Client: Which surface of the target does this antibody Fv cover?

Consultant: It covers a helical face rich in lysine and arginine, along with neighboring strands and loops, on a sunflower (Helianthus annuus) protein of the heavy metal-associated domain superfamily. The structures and effects we discuss are all computed predictions for that interface, not measurements.

Client: Here is the target: MLQKKIVINIQTNCEKCRTEAMKAAAKALGVNSVEVQGEDKKRMVVIGEGVDAAALTKLVRKKIKNASLEMVQQL

And the starting design: VH: QVQLQESGPELVKPGASVKISCKASGYTFVRLAMSWVKQSNGKSLEWIGIIYEADGDTNYNQKFKGKATLTVDQASSTAYMQLNSLTSEDSAVYYCVRAIPESLGLGYWGQGTTLTVSS VL: DIVLTQSPSSIYASLGERVTLTCKASQDIYSELNWFQQKPGKSPKTLIYRASKLADGVPSRFSGGGSGQDYSLTISSLEFEDIGIYYCLQDDDYPYTFGGGTRLEIK

Backbone model:
């Protein structure tokens, strides 16, 4: 089973919005872990199997409007 | 600058298969995704599916499951679409479309590949 | 499937005129609406993404707006090079779907 790493750029000063986006991402099909990375907390890193990166990005964008897909990497 | 070069026009017989290529340059191929679009009669547009450049993961329009198969070759920065069991209804122009970070259905369009299926 | 209905189907307008095209979705698409232009015999060119954001290299006379189910594309001052067919596309949910197009011509 192949895992992938999905990086979504999130640019927000709203901690509540960030928390809600993480909760939404954690519920997505195939997601194993969700983490906010960087000193500025502007990257959401998702690890999972069979996760649809575009669908995930649209889900996050409903909580953080300016979210954008930065990278998909096969692990 | 992003460039997408599709393979040239195809004239094929009903029942055959064809594989259309889309060679990408001007960006890091493994980072995002490629969509494919069918345009019939110079107007009617249908999204076929999306493939992720890094791992080959796909999502298809149900209408094209079994008809289209999307693959990628990271080494050559090339996306492929195979169309099976061709009929005259498959005659169209086919575009590859490289997604941009903010729009995963649109981006930079290839020049199009004209497919003509005739007996 | 999400249906996009474009109107009008054709526009005949004068140079310098303000032109507005509309695209209505069958459900809320959360501003995940894109516009592209296609000139005869040419491949499409993306103009607007996420309802209102201007794609690179697109003249500032193009703008997009709307939310929910109702979206528009505006050309503030029509130029001769703007002749072509304009399509909307939603990428909110699979399958991604297109409008039927609006043909723009200079009278």
């Amino acid at each position: 089973m192949l895992q992938k790493k999905i990086v979504i750029n999130i640019q927000t000063n709203c901690e509540k919005c960030r928390t809600e986006a993480m909760k939404a991402a954690a519920k997505a099909l195939g997601v194993n872990s969700v983490e906010v990375q960087g000193e500025d907390k502007k990257r959401m890193v998702v690890i999972g199997e069979g996760v649809d990166a575009a669908a995930l990005t649209k889900l996050v964008r409903k909580k953080i409007k300016n979210a954008s897909l930065e990278m998909v990497q096969q692990l | 600058q992003v460039q997408l070069q599709e393979s040239g026009p195809e004239l094929v017989k009903p029942g055959a298969s064809v594989k259309i290529s889309c060679k990408a340059s001007g960006y890091t191929f493994v980072r995002l995704a490629m969509s494919w679009v069918k345009q019939s009669n110079g107007k009617s547009l249908e999204w076929i599916g999306i493939i992720y450049e890094a791992d080959g993961d796909t999502n298809y329009n149900q209408k094209f499951k079994g008809k289209a198969t999307l693959t990628v070759d990271q080494a050559s920065s090339t996306a492929y679409m195979q169309l099976n069991s061709l009929t005259s209804e498959d005659s169209a122009v086919y575009y590859c479309v490289r997604a941009i970070p903010e729009s995963l259905g649109l981006g930079y369009w290839g020049q199009g590949t004209t497919l003509t299926v005739s007996s | 499937d999400i249906v996009l209905t474009q109107s009008p189907s054709s526009i005949y307008a004068s140079l310098g005129e303000r032109v507005t095209l509309t695209c209505k979705a069958s459900q809320d698409i959360y501003s995940e609406l894109n516009w592209f232009q296609q000139k005869p015999g040419k491949s499409p060119k993306t103009l607007i993404y996420r309802a209102s954001k201007l794609a690179d290299g697109v003249p500032s006379r193009f703008s997009g707006g709307g939310s929910g189910q109702d979206y528009s594309l505006t050309i503030s001052s029509l130029e001769f090079e703007d002749i072509g067919i304009y399509y909307c596309l939603q990428d909110d949910d699979y399958p991604y779907t297109f409008g039927g197009g609006t043909r723009l011509e200079i009278k």

Numbering runs sequentially along each chain. What happens with heavy-chain Y52L/A54Y/E102D plus light-chain E32Y?

Consultant: Heavy-chain Y52 hydrogen-bonds to target D52 and the backbone of target A54. Heavy-chain A54 rests against target V72, and heavy-chain E102 makes a backbone hydrogen bond to target R61. Light-chain E32 forms salt bridges with target K58 and R61. The calculation strongly disfavors this variant. No reliable binding pose emerges, and the blame cannot be divided among the swaps.

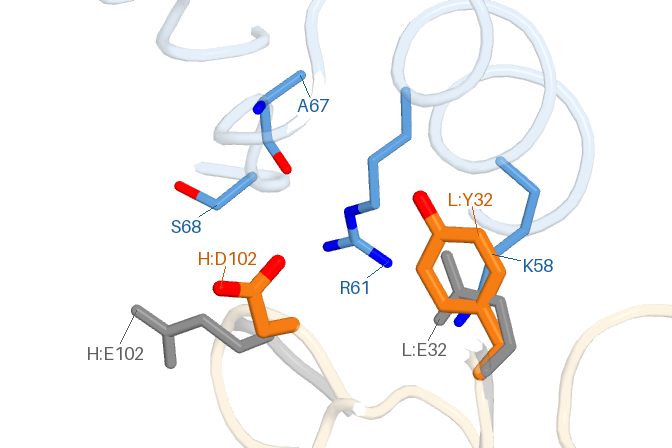
Light-chain E32Y and heavy-chain E102D are overlaid on the starting pose near target K58 and R61, with old side chains gray, new ones orange and target residues blue. In every panel, a dashed line is a polar contact in that particular model; some don't hold up in repeat predictions, and the text doesn't count them.

Client: What about heavy-chain L32D/Y52G/D55E with light-chain D91F?

Consultant: Besides the tyrosine we just met, this replaces heavy-chain L32, which touches target L69, and two salt-bridging acids: heavy-chain D55, paired with target K4, and light-chain D91, paired with target K58. It is predicted to impair binding severely. The antibody's placement becomes uncertain, so no contacts point to a culprit.

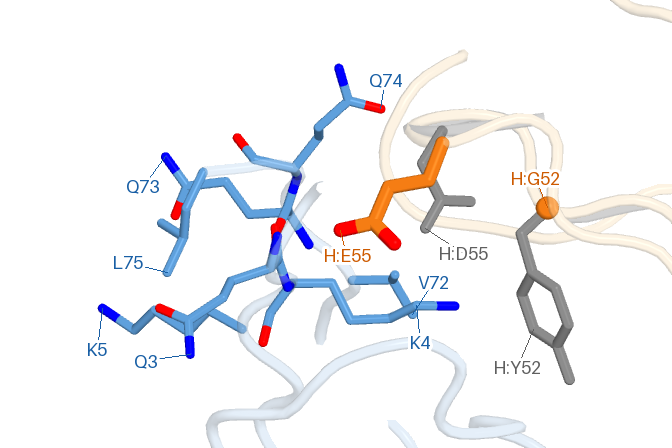
Heavy-chain D55E/Y52G is overlaid on the starting pose near target K4, V72 and Q74.

Client: And light-chain D91S alone?

Consultant: This CDR-L3 aspartate holds target K58 through both a salt bridge and a backbone hydrogen bond. Serine is predicted to be very harmful, leaving no convincing pose. A short, neutral side chain probably cannot replace the negative charge facing that lysine.

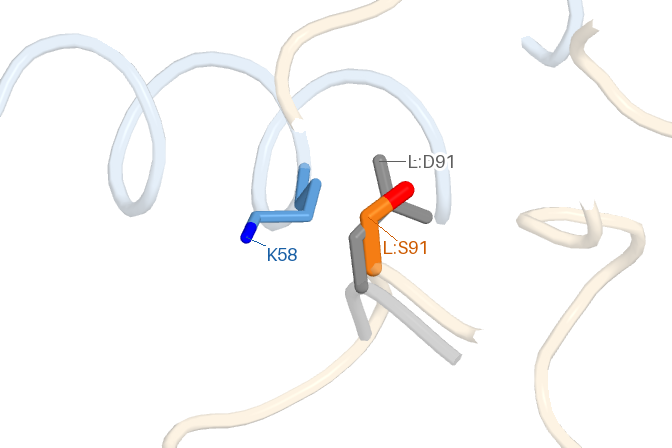
Light-chain D91S is shown with target K58.

Client: How does heavy-chain R31L/L32D/Y52N/D57T fare?

Consultant: Heavy-chain R31 shares a backbone-to-backbone hydrogen bond with target V72, and heavy-chain D57 pairs with target K4. Heavy-chain L32 and Y52 meet target L69 and D52, respectively. The set is predicted to improve binding and becomes the running best.

Heavy-chain L31 now lies against target L69, while heavy-chain D32 has no stable contact, and heavy-chain N52 and T57 only graze target K4. The new leucine may take over the old one's hydrophobic role, but no single swap earns the credit, and the contacts do not readily explain the gain.

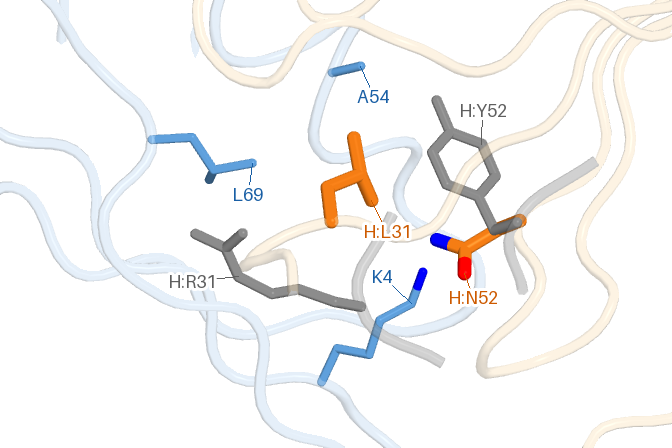
Heavy-chain R31L/Y52N appears near target K4, A54 and L69, with the old binder overlaid on the new pose.

Client: With those swaps carried forward, what does heavy-chain L104G do?

Consultant: That CDR-H3 leucine nestles among target A54, T57 and L69. Removing it is predicted to impair binding. Glycine only brushes target A54 and K58, and heavy-chain E102 loses its bond to target R61, although light-chain Y96 gains a hydrogen bond to target K58. That new bond apparently cannot make up for uncovering a largely nonpolar patch.

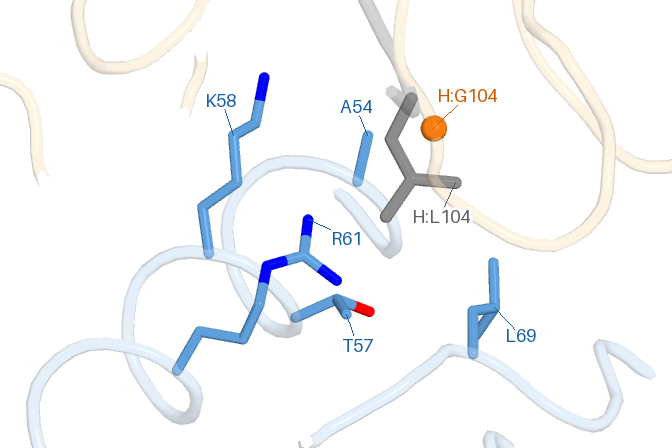
Heavy-chain L104G is shown among target A54, T57, K58, R61 and L69.

Client: What about heavy-chain L31I with light-chain E32Q/D91E/Y94G?

Consultant: Heavy-chain L31 contacts target L69, the light-chain acids between them engage target K58 and R61, and light-chain Y94 leans on and hydrogen-bonds to target D52. This variant is heavily disfavored by the calculation, with no dependable pose. Neutralizing one acid, lengthening another and deleting a ring could each contribute.

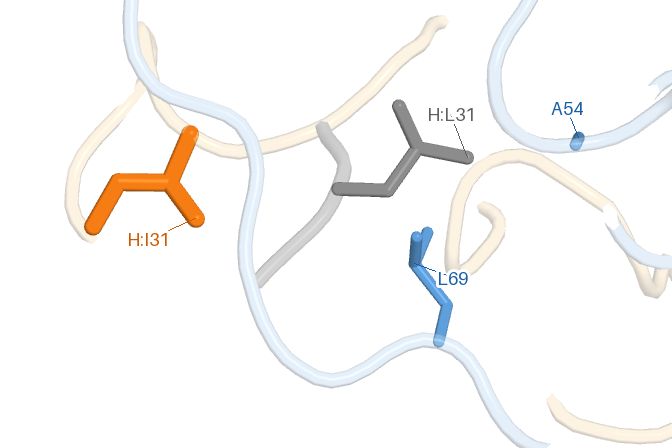
Heavy-chain L31I is overlaid on the earlier pose beside target A54 and L69.

Client: And heavy-chain G105F?

Consultant: This CDR-H3 glycine makes only glancing contact with target K58. The swap is predicted to be harmful. Phenylalanine finds no lasting partner on the target, so the contacts say little; perhaps the loop needs glycine's small size or flexibility.

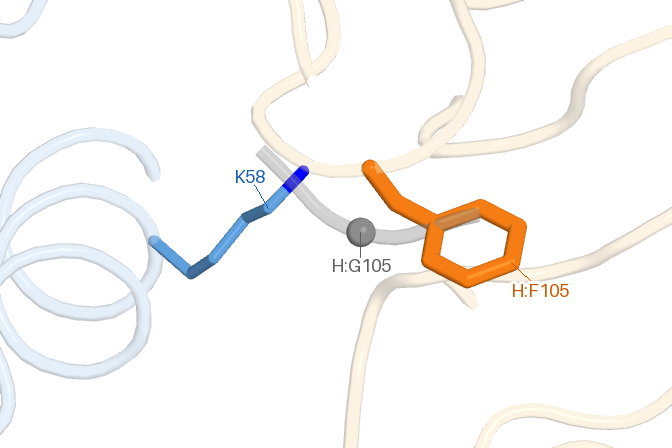
Heavy-chain G105F is shown with target K58.

Client: How about heavy-chain L104D with light-chain Y30W/E32W/Y96P?

Consultant: Heavy-chain L104 covers the nonpolar patch. Light-chain Y30 lies against target K62, light-chain E32 bridges to target K58 and R61, and light-chain Y96 skims target K58. Together the swaps are predicted to impair binding greatly, and the complex has no trustworthy pose. Placing a charge on the patch while removing one from the basic helix plausibly hurts, though neither is isolated here.

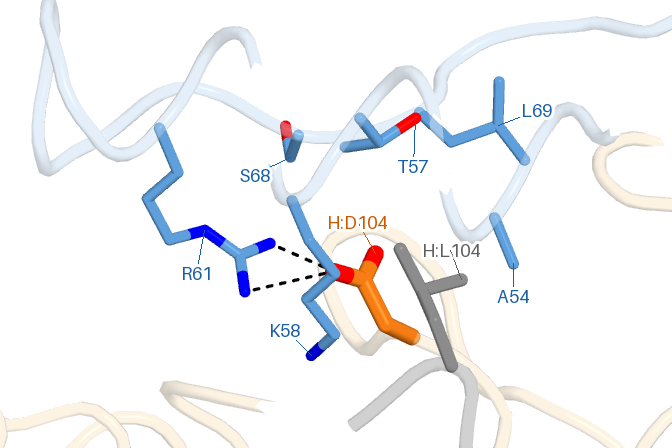
Heavy-chain L104D is shown among target A54, T57, K58, R61 and L69.

Client: What comes of heavy-chain L104G with light-chain S31N/E32D/D92N?

Consultant: Heavy-chain L104 and light-chain E32 have the contacts just described. Light-chain S31 has no consistent partner, and light-chain D92 forms a salt bridge with target K62. The calculation strongly disfavors the combination and cannot place it with confidence. Since the glycine swap alone costs less, the light-chain swaps probably add damage.

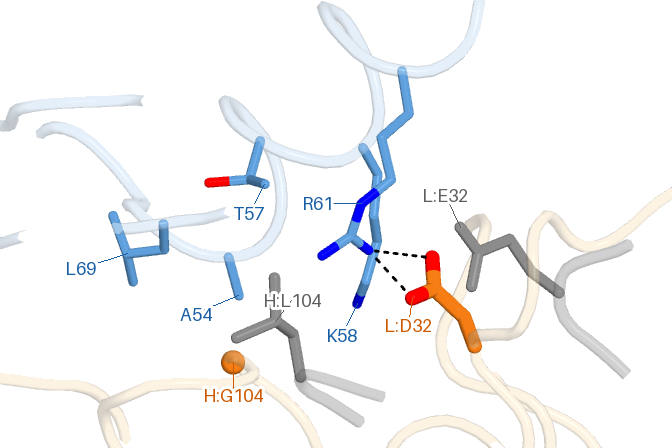
Heavy-chain L104G and light-chain E32D are shown near target A54, T57, K58, R61 and L69.

Client: What does heavy-chain D55P do?

Consultant: This CDR-H2 aspartate forms a salt bridge with target K4. Proline is predicted to be helpful, and it joins the running best. It only lightly touches target K4 and Q74, while heavy-chain T57 gains contact with target D52 and light-chain E32 stops resting against target K58. Proline may stiffen the loop in a useful shape, which could outweigh the lost salt bridge.

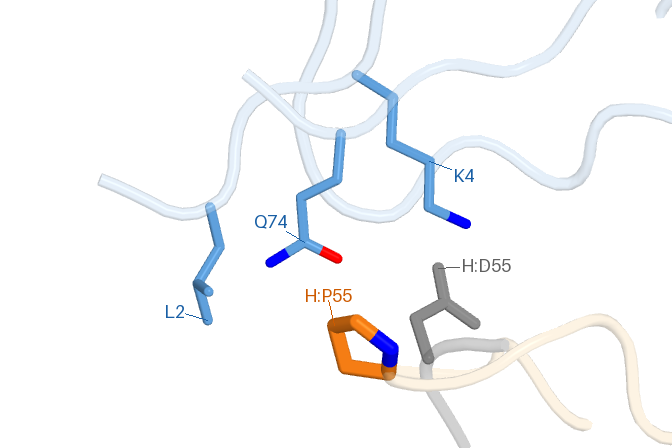
Heavy-chain D55P is shown with target L2, K4 and Q74.

Client: On that background, what about light-chain Y30G?

Consultant: The CDR-L1 tyrosine sits against target K62. Its removal is predicted to be very harmful. Glycine makes no sustained contact, light-chain D93 loses a salt bridge to target K62, and heavy-chain T57 leaves target D52, though heavy-chain V30 picks up target E70. The ring may hold the lysine's long side chain where nearby acids can reach it.

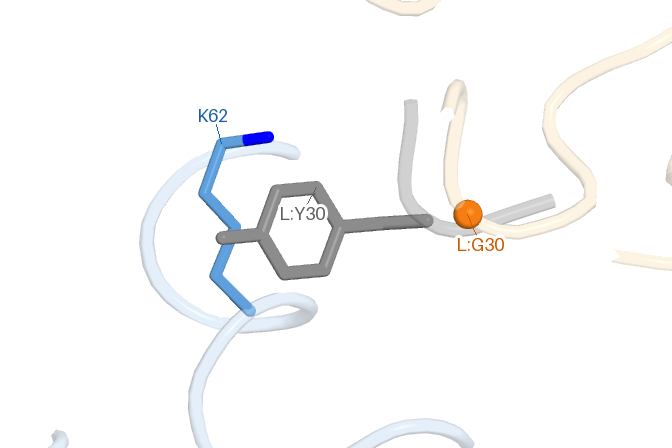
Light-chain Y30G is shown with target K62.

Client: And heavy-chain P55N/T57D/L104G/G105T?

Consultant: Heavy-chain P55 and G105 scarcely reach the target, heavy-chain T57 rests on target G50 and D52, and heavy-chain L104 fills the nonpolar patch. This variant is predicted to impair binding sharply, with no credible pose. It removes the proline and leucine that single swaps support, which probably accounts for part of the loss.

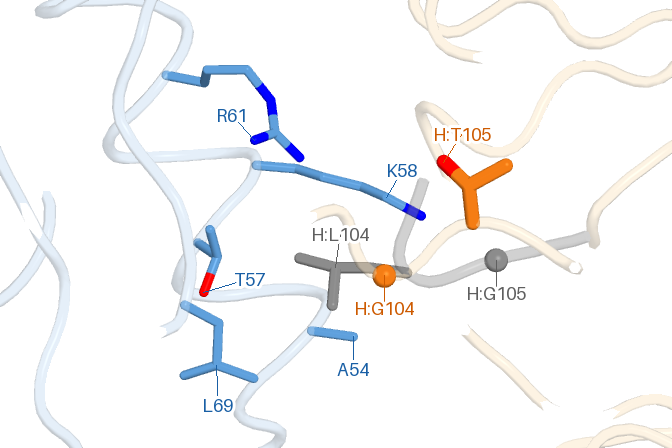
Heavy-chain L104G/G105T is shown among target A54, T57, K58, R61 and L69.

Client: What about light-chain E32D by itself?

Consultant: In the running best, this glutamate forms a salt bridge with target R61. Aspartate is strongly disfavored by the calculation, and the pose becomes unreliable. The charge is unchanged but the side chain is one carbon shorter, which suggests that reach matters.

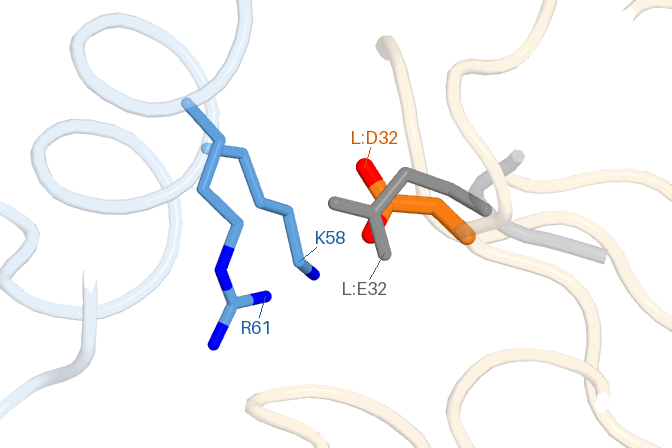
Light-chain E32D is shown with target K58 and R61.

Client: How does light-chain D91N fare?

Consultant: The aspartate still has its salt bridge and backbone hydrogen bond to target K58. Asparagine is predicted to be very harmful. The backbone bond survives but the salt bridge goes, as does the one between light-chain D93 and target K62. New packing elsewhere, including heavy-chain L104 on target R61, does not compensate. Because asparagine is nearly the same size, this result and the serine one both point to charge.

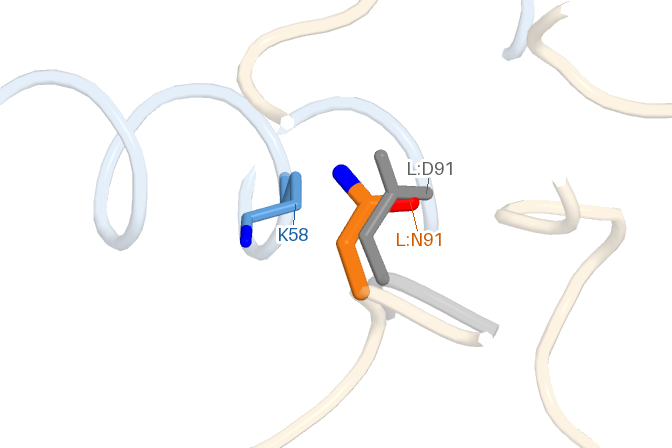
Light-chain D91N is shown with target K58.

Client: And heavy-chain T57S?

Consultant: The threonine lies against target G50 and D52. Serine is predicted to be harmless but brings no clear gain, so the running best keeps threonine. Serine merely grazes target K4, and heavy-chain V30 gains contact with target E70. The threonine's methyl group seems to contribute little.

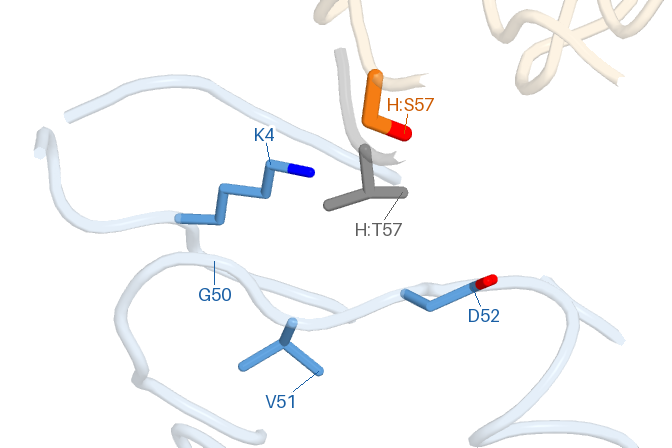
Heavy-chain T57S is shown with target K4, G50, V51 and D52.

Client: Which design is best overall?

Consultant: It carries heavy-chain R31L/L32D/Y52N/D55P/D57T with the light chain unchanged. The calculation favors it greatly over the start, although confidence in its modelled interface is only moderate. Its sequence is: VH: QVQLQESGPELVKPGASVKISCKASGYTFVLDAMSWVKQSNGKSLEWIGIINEAPGTTNYNQKFKGKATLTVDQASSTAYMQLNSLTSEDSAVYYCVRAIPESLGLGYWGQGTTLTVSS VL: DIVLTQSPSSIYASLGERVTLTCKASQDIYSELNWFQQKPGKSPKTLIYRASKLADGVPSRFSGGGSGQDYSLTISSLEFEDIGIYYCLQDDDYPYTFGGGTRLEIK

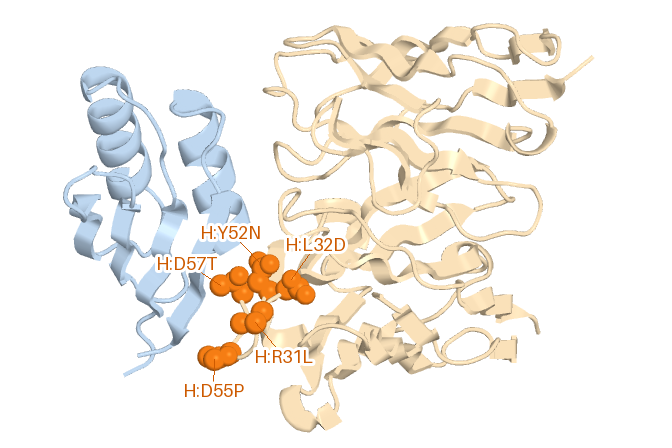
The whole final complex shows the target in pale blue and the binder in pale orange, with side chains that differ from the start as orange spheres.

Client: So what does this target want from a binder?

Consultant: The predictions favor well-placed acids facing its basic helix: light-chain D91 for target K58, the longer light-chain E32 for target R61, and light-chain D92 and D93 for target K62, with the ring of light-chain Y30 alongside. They also favor a hydrophobic heavy-chain L104 over target A54, T57 and L69, a glycine next to it, and proline at heavy-chain 55. Heavy-chain N59 and light-chain Y94 hydrogen-bond to target D52, but their roles, like those of light-chain D92 and D93, are not tested singly. Salt bridges to target K4 appear dispensable.

The predictions argue against neutralizing light-chain D91, shortening light-chain E32, stripping the side chain from light-chain Y30 or heavy-chain L104, or putting a bulky ring at heavy-chain 105.